Researcher: The target is ATP synthase subunit F from Anaerococcus, or possibly one domain of it: MKAKIITNDMSLLLGFRLGGIEGVIVEKENEISENFQKLAKEKDLALIIFSKFCYEKIKKEVEDYRVDNATPLVVVLD

The starting binder is an antibody Fv: VH: QITLKESGPTLVKPTQTLTLTCTFSGFSVSTDVLGVSWIRQPPGKALEWLASILVNDYKLYNPSLKSRLTVTKDTSKNQVVLTMTNMDPVDTATYYCARFGYDKEIYWGQGTLVTVSS VL: DIQMTQSPSSLSTSVGDRVTITCRASQDIKYFLAWYQQKPGKAPKLLIYDASNLQSGVASRFSGSGSGTDFTFTISSLQPEDVATYFCQQYYSSPVTFGQGTKLEIK

Where do they meet?

Modeller: Mainly along the target's helix from M10 to G19, with nearby loops and strand residues such as A3, L47 and L77. Numbering is sequential along each chain; binder residues are marked heavy or light, and the rest are the target's. All structures and outcomes here are computed rather than measured.

Researcher: In CDR-H3, heavy F100 rests on G15, F16 and G19, and heavy I106 on G15 and L18. Can heavy F100K+I106F be regarded as beneficial?

Modeller: No, it is predicted to be detrimental, and no reliable pose emerges. Burying a charge or crowding the helix could be responsible.

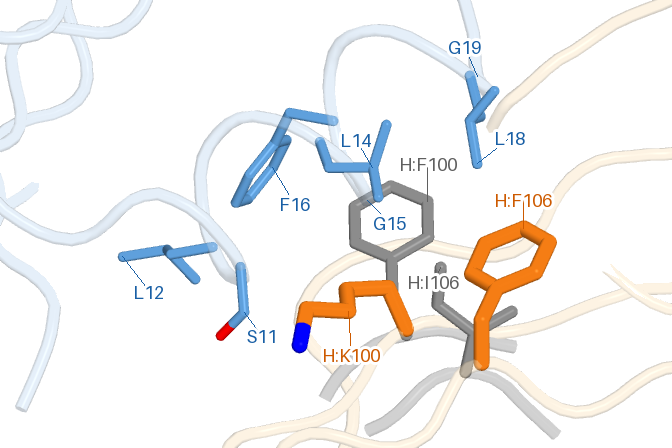
Heavy F100K+I106F is shown near G15, F16, L18 and G19, with old side chains gray, new ones orange and target residues blue. Dashes in these pictures mark polar contacts in a single prediction; a bond that most other predictions lack is treated as absent in the text.

Researcher: Heavy Y102, in the same loop, touches L77. Does heavy Y102F favour binding or disfavour it?

Modeller: It disfavours predicted binding. The hydroxyl may matter here, but without a dependable pose, contacts cannot say why.

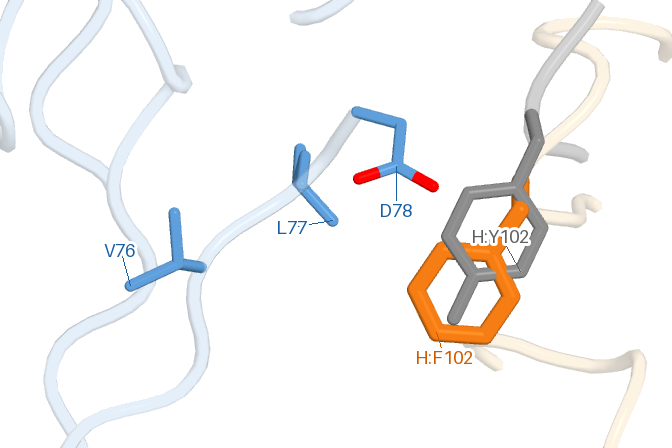
Heavy Y102F is shown beside V76, L77 and D78.

Researcher: Heavy G35 in CDR-H1 has no steady contact, while heavy K104 in CDR-H3 touches L12 and forms a salt bridge with D9. True or false: heavy G35I+K104I strengthens binding.

Modeller: True, predicted binding improves, making this the running best. Heavy I35 meets F16, G19 and I21, and heavy I104 meets L14. The pose shifts: light Q89 gains a hydrogen bond to the L18 backbone, while heavy I39 and W49 lose contact. Replacing glycine plausibly fills a hydrophobic gap, though this step isolates neither substitution.

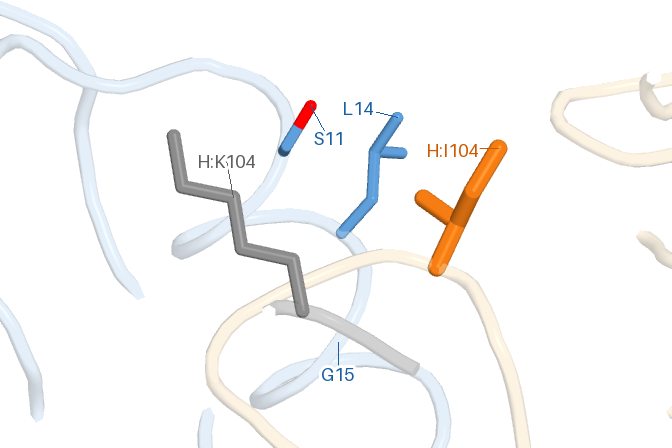
Heavy K104I is shown near S11, L14 and G15, with the old binder laid onto the new pose.

Researcher: Heavy V55 in CDR-H2 grazes L77, and heavy G101 in CDR-H3 grazes L12, G15 and F16. With heavy V55I+G101T, should we expect improvement?

Modeller: No, expect a large decline, with no reliable pose. Threonine may not fit where glycine lies against the helix, but either substitution could contribute.

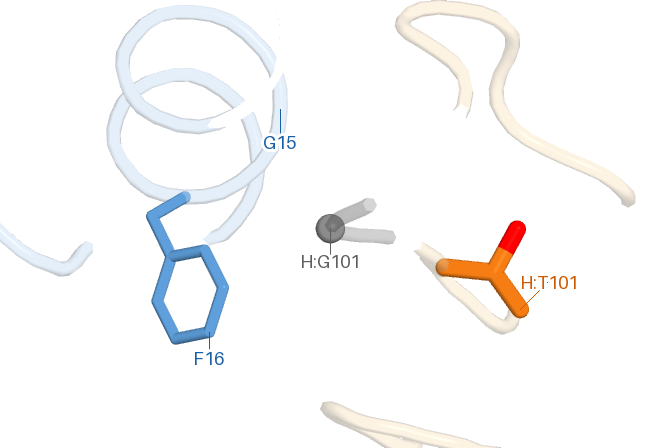
Heavy G101T is shown near G15 and F16, with the variant laid onto the earlier pose.

Researcher: Heavy F100 now touches L18 and G19, and heavy G101 still skims the helix. Estimate whether heavy F100E+G101T improves, impairs or maintains binding.

Modeller: It likely impairs it greatly. In a shifted pose, heavy E100 forms a salt bridge with R17 and hydrogen bonds to the R17 and L18 backbones, while heavy T101 brushes G15. Light Q89 loses its hydrogen bond. The new polar contacts may not repay burying a charge, and threonine is again suspect.

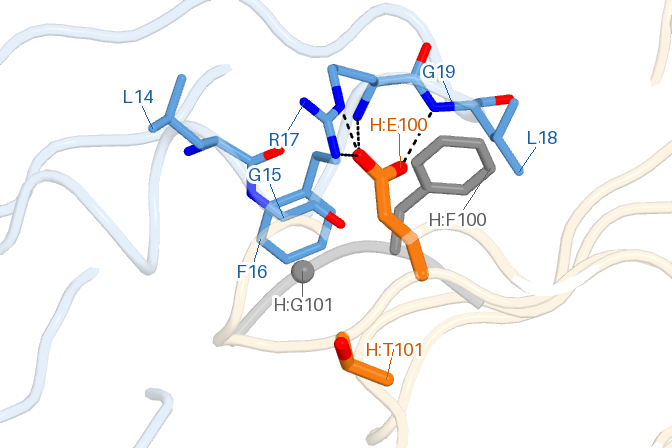
Heavy F100E+G101T is shown against the helix from L14 to G19.

Researcher: Heavy Y58 in CDR-H2 lies on A3, A46 and L47, and light F32 in CDR-L1 on R17. Does heavy Y58F + light F32Y tend to improve or spoil binding?

Modeller: It tends to improve modelled binding, and both are carried forward. The rings keep their partners, while heavy L60 moves from I21 to K2. Phenylalanine may better suit the nonpolar patch, and tyrosine the polar arginine, but their contributions are not separated.

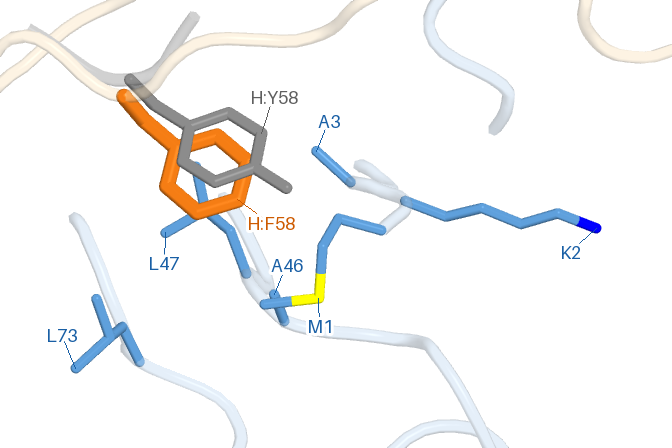
Heavy Y58F is shown among M1, K2, A3, A46 and L47.

Researcher: Heavy L54 in CDR-H2 touches I21, and the backbone of light S94 in CDR-L3 hydrogen-bonds to E22. Is heavy L54F + light S94N beneficial?

Modeller: No, it is predicted to be strongly detrimental. Heavy F54 reaches I21 and L47, but light N94 only brushes G20 and E22, without the hydrogen bond. That loss or the ring's bulk could explain it.

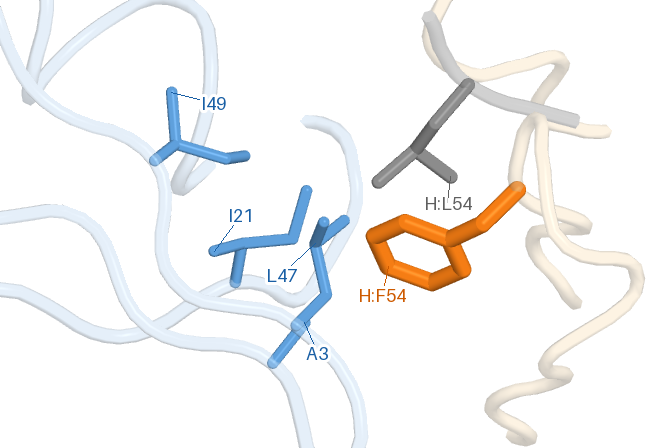
Heavy L54F is shown with A3, I21, L47 and I49.

Researcher: Heavy Y102 now just grazes S11 and L12, and light Y32 rests on R17. Does heavy Y102M + light Y32Q favour binding or disfavour it?

Modeller: Neither, the predictions suggest, so the running best stays. Heavy M102 grazes L12. Light Q32 hydrogen-bonds to R17, but light Y91 loses its own bond to R17 and its L14 contact, perhaps an even trade.

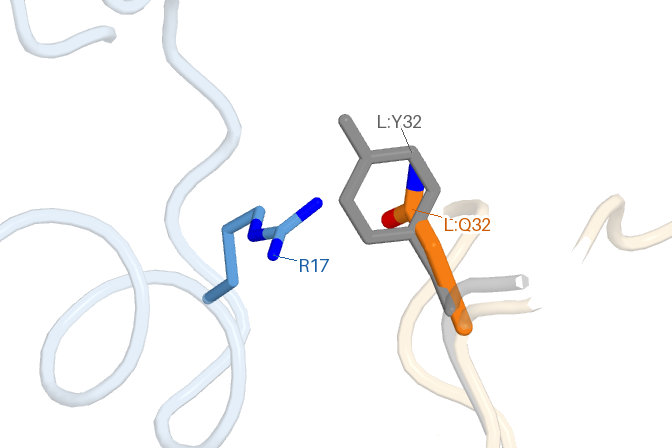
Light Y32Q is shown beside R17.

Researcher: Light Q89 in CDR-L3 hydrogen-bonds to the L18 backbone. True or false: light Q89D strengthens binding.

Modeller: False; predicted binding gets weaker. Aspartate makes no steady contact, probably because it is shorter and cannot donate a hydrogen bond to a backbone carbonyl.

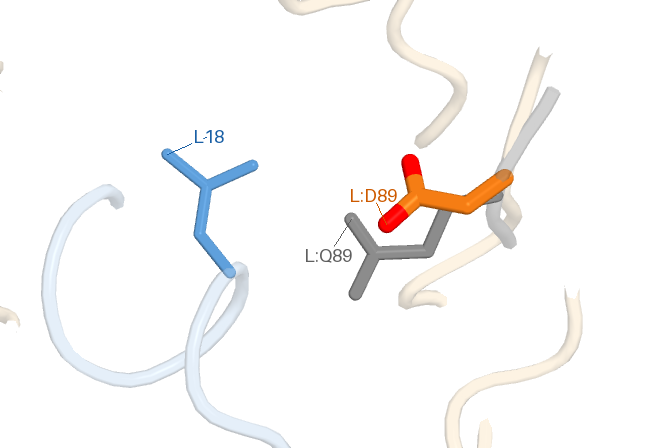
Light Q89D is shown beside L18.

Researcher: Heavy L60 in CDR-H2 touches K2, and heavy Y102 still grazes S11 and L12. Should we expect heavy L60W+Y102Q to improve the binder?

Modeller: No, expect no meaningful change; neither is kept. Heavy W60 reaches I21 and heavy Q102 brushes L12 and F16, while light S94 loses its bond to E22. Gains and losses may cancel.

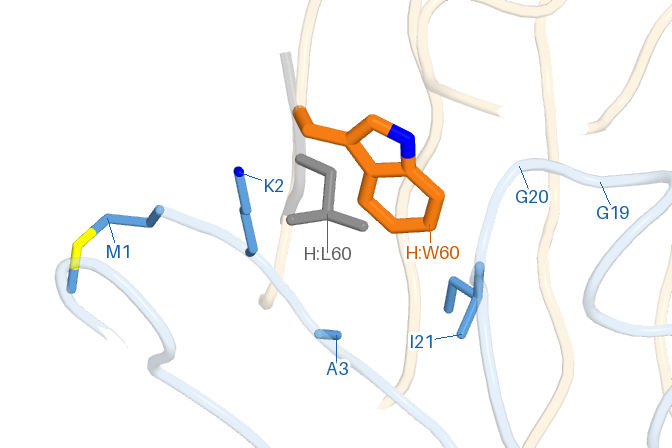
Heavy L60W is shown near K2, G19, G20 and I21.

Researcher: Light Y49, in the framework, sits against L14. What is your estimate for light Y49F?

Modeller: It likely maintains binding, and is not adopted. Phenylalanine still meets L14, suggesting the ring suffices.

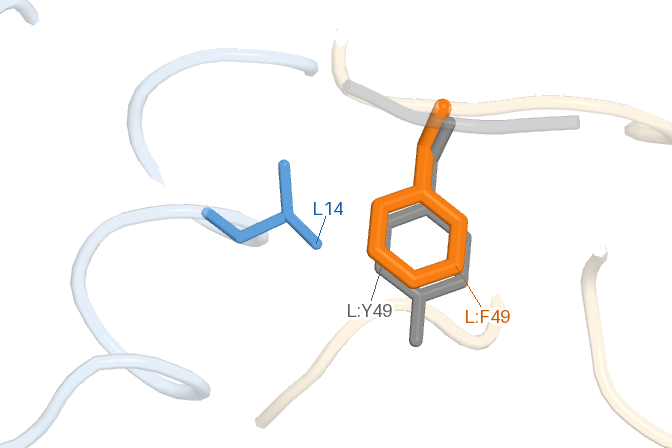
Light Y49F is shown beside L14.

Researcher: Heavy L60 remains against K2. Does heavy L60V tend to improve or spoil binding?

Modeller: It tends to improve computed binding, giving a new running best. Heavy V60 meets I21, which heavy I35 releases. Heavy S52 hydrogen-bonds to the G19 backbone, heavy L54 gains F16, and heavy F100 gains G15. Tryptophan also reaches I21, without a gain in its pairing, so valine's smaller size may be what lets its neighbours settle.

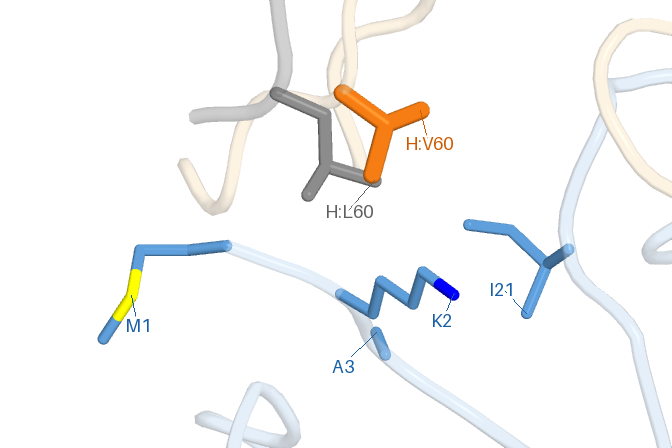
Heavy L60V is shown with M1, K2, A3 and I21.

Researcher: Light Y92 in CDR-L3 hydrogen-bonds to R17 through its backbone. Can light Y92Q be regarded as beneficial?

Modeller: No, it is predicted to be inconsequential, and tyrosine stays. The bond persists, presumably because it needs no particular side chain.

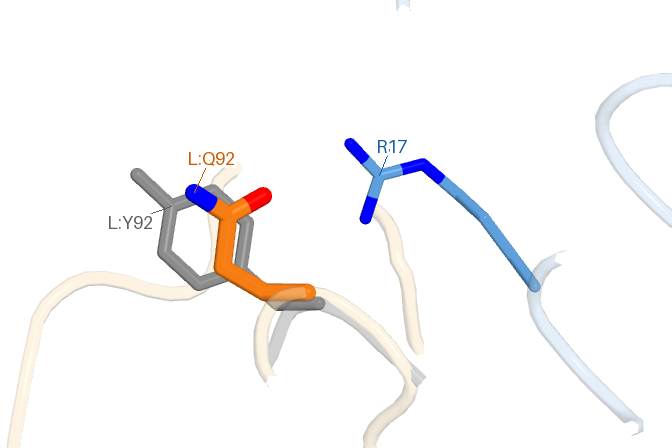
Light Y92Q is shown beside R17.

Researcher: Heavy F58 now covers M1, K2, A3, A46 and L47. Does heavy F58S favour binding or disfavour it?

Modeller: It strongly disfavours modelled binding. Serine merely grazes L47, and is probably too small and polar to cover this patch.

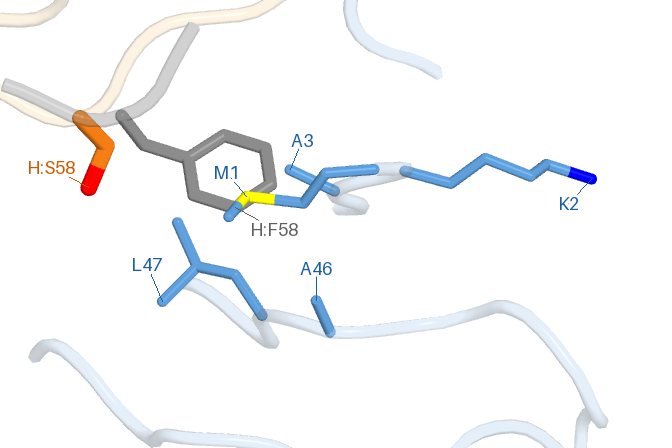
Heavy F58S is shown among M1, K2, A3, A46 and L47.

Researcher: Heavy I104 touches L14. True or false: heavy I104K, restoring lysine, strengthens binding.

Modeller: True, predicted binding improves, and this becomes the running best. Lysine regains the D9 salt bridge and lies along S11 and L12. Heavy F100 trades L18 and G19 for L12, heavy L54 gains I49, and heavy I35 loses F16. Charge pairing probably helps, which suggests that heavy G35I accounts for the earlier joint gain, although the background differs.

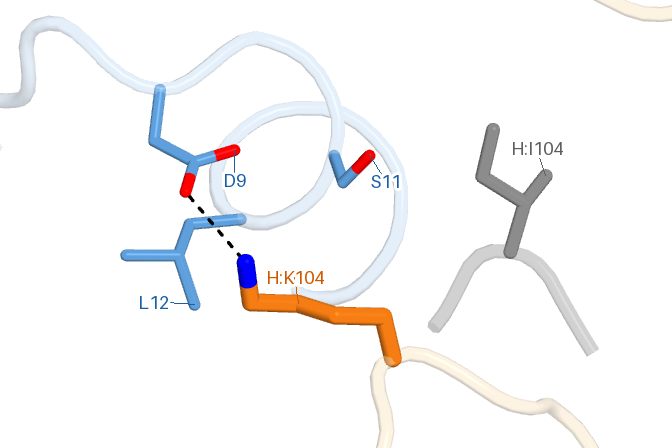
Heavy I104K is shown near D9, S11 and L12, with the old binder laid onto the new pose.

Researcher: Heavy L54 now contacts F16, I21 and I49. Estimate whether heavy L54V improves, impairs or maintains binding.

Modeller: It likely maintains it, so leucine stays. Valine holds only I21, but heavy I35 regains F16 and heavy Y102 reaches D78, possibly compensating.

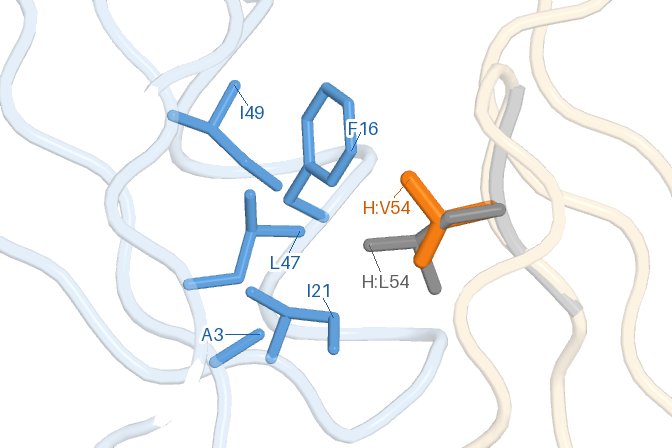
Heavy L54V is shown with A3, F16, I21, L47 and I49.

Researcher: Which design is best overall?

Modeller: The one with heavy G35I+Y58F+L60V and light F32Y, predicted to bind far better than the start, with a confidently modelled interface: VH: QITLKESGPTLVKPTQTLTLTCTFSGFSVSTDVLIVSWIRQPPGKALEWLASILVNDFKVYNPSLKSRLTVTKDTSKNQVVLTMTNMDPVDTATYYCARFGYDKEIYWGQGTLVTVSS VL: DIQMTQSPSSLSTSVGDRVTITCRASQDIKYYLAWYQQKPGKAPKLLIYDASNLQSGVASRFSGSGSGTDFTFTISSLQPEDVATYFCQQYYSSPVTFGQGTKLEIK

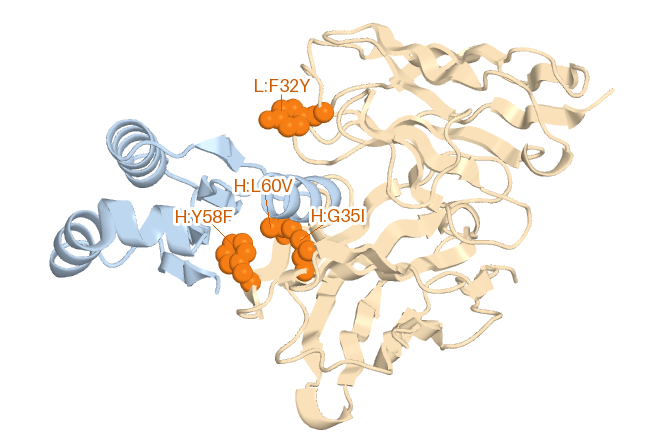
The final complex is shown with the target pale blue, the binder pale orange and side chains that differ from the start as orange spheres.

Researcher: What does this target want from a binder?

Modeller: The predictions favour hydrophobic cover with a few polar anchors. They favour phenylalanine at heavy 58 over A3, A46 and L47, compact valine at heavy 60 against I21, and lysine at heavy 104 beside D9. Paired substitutions suggest, less firmly, isoleucine at heavy 35, phenylalanine at heavy 100 and glycine at heavy 101 along the helix, with tyrosine at light 32 against R17.

Light 49 tolerates phenylalanine, light 92 glutamine and heavy 54 valine. The predictions argue against serine at heavy 58, aspartate at light 89 and, in the starting design, phenylalanine at heavy 102. On paired evidence only, they also discourage charge at heavy 100, threonine at heavy 101, and a bulky ring at heavy 54 together with asparagine at light 94.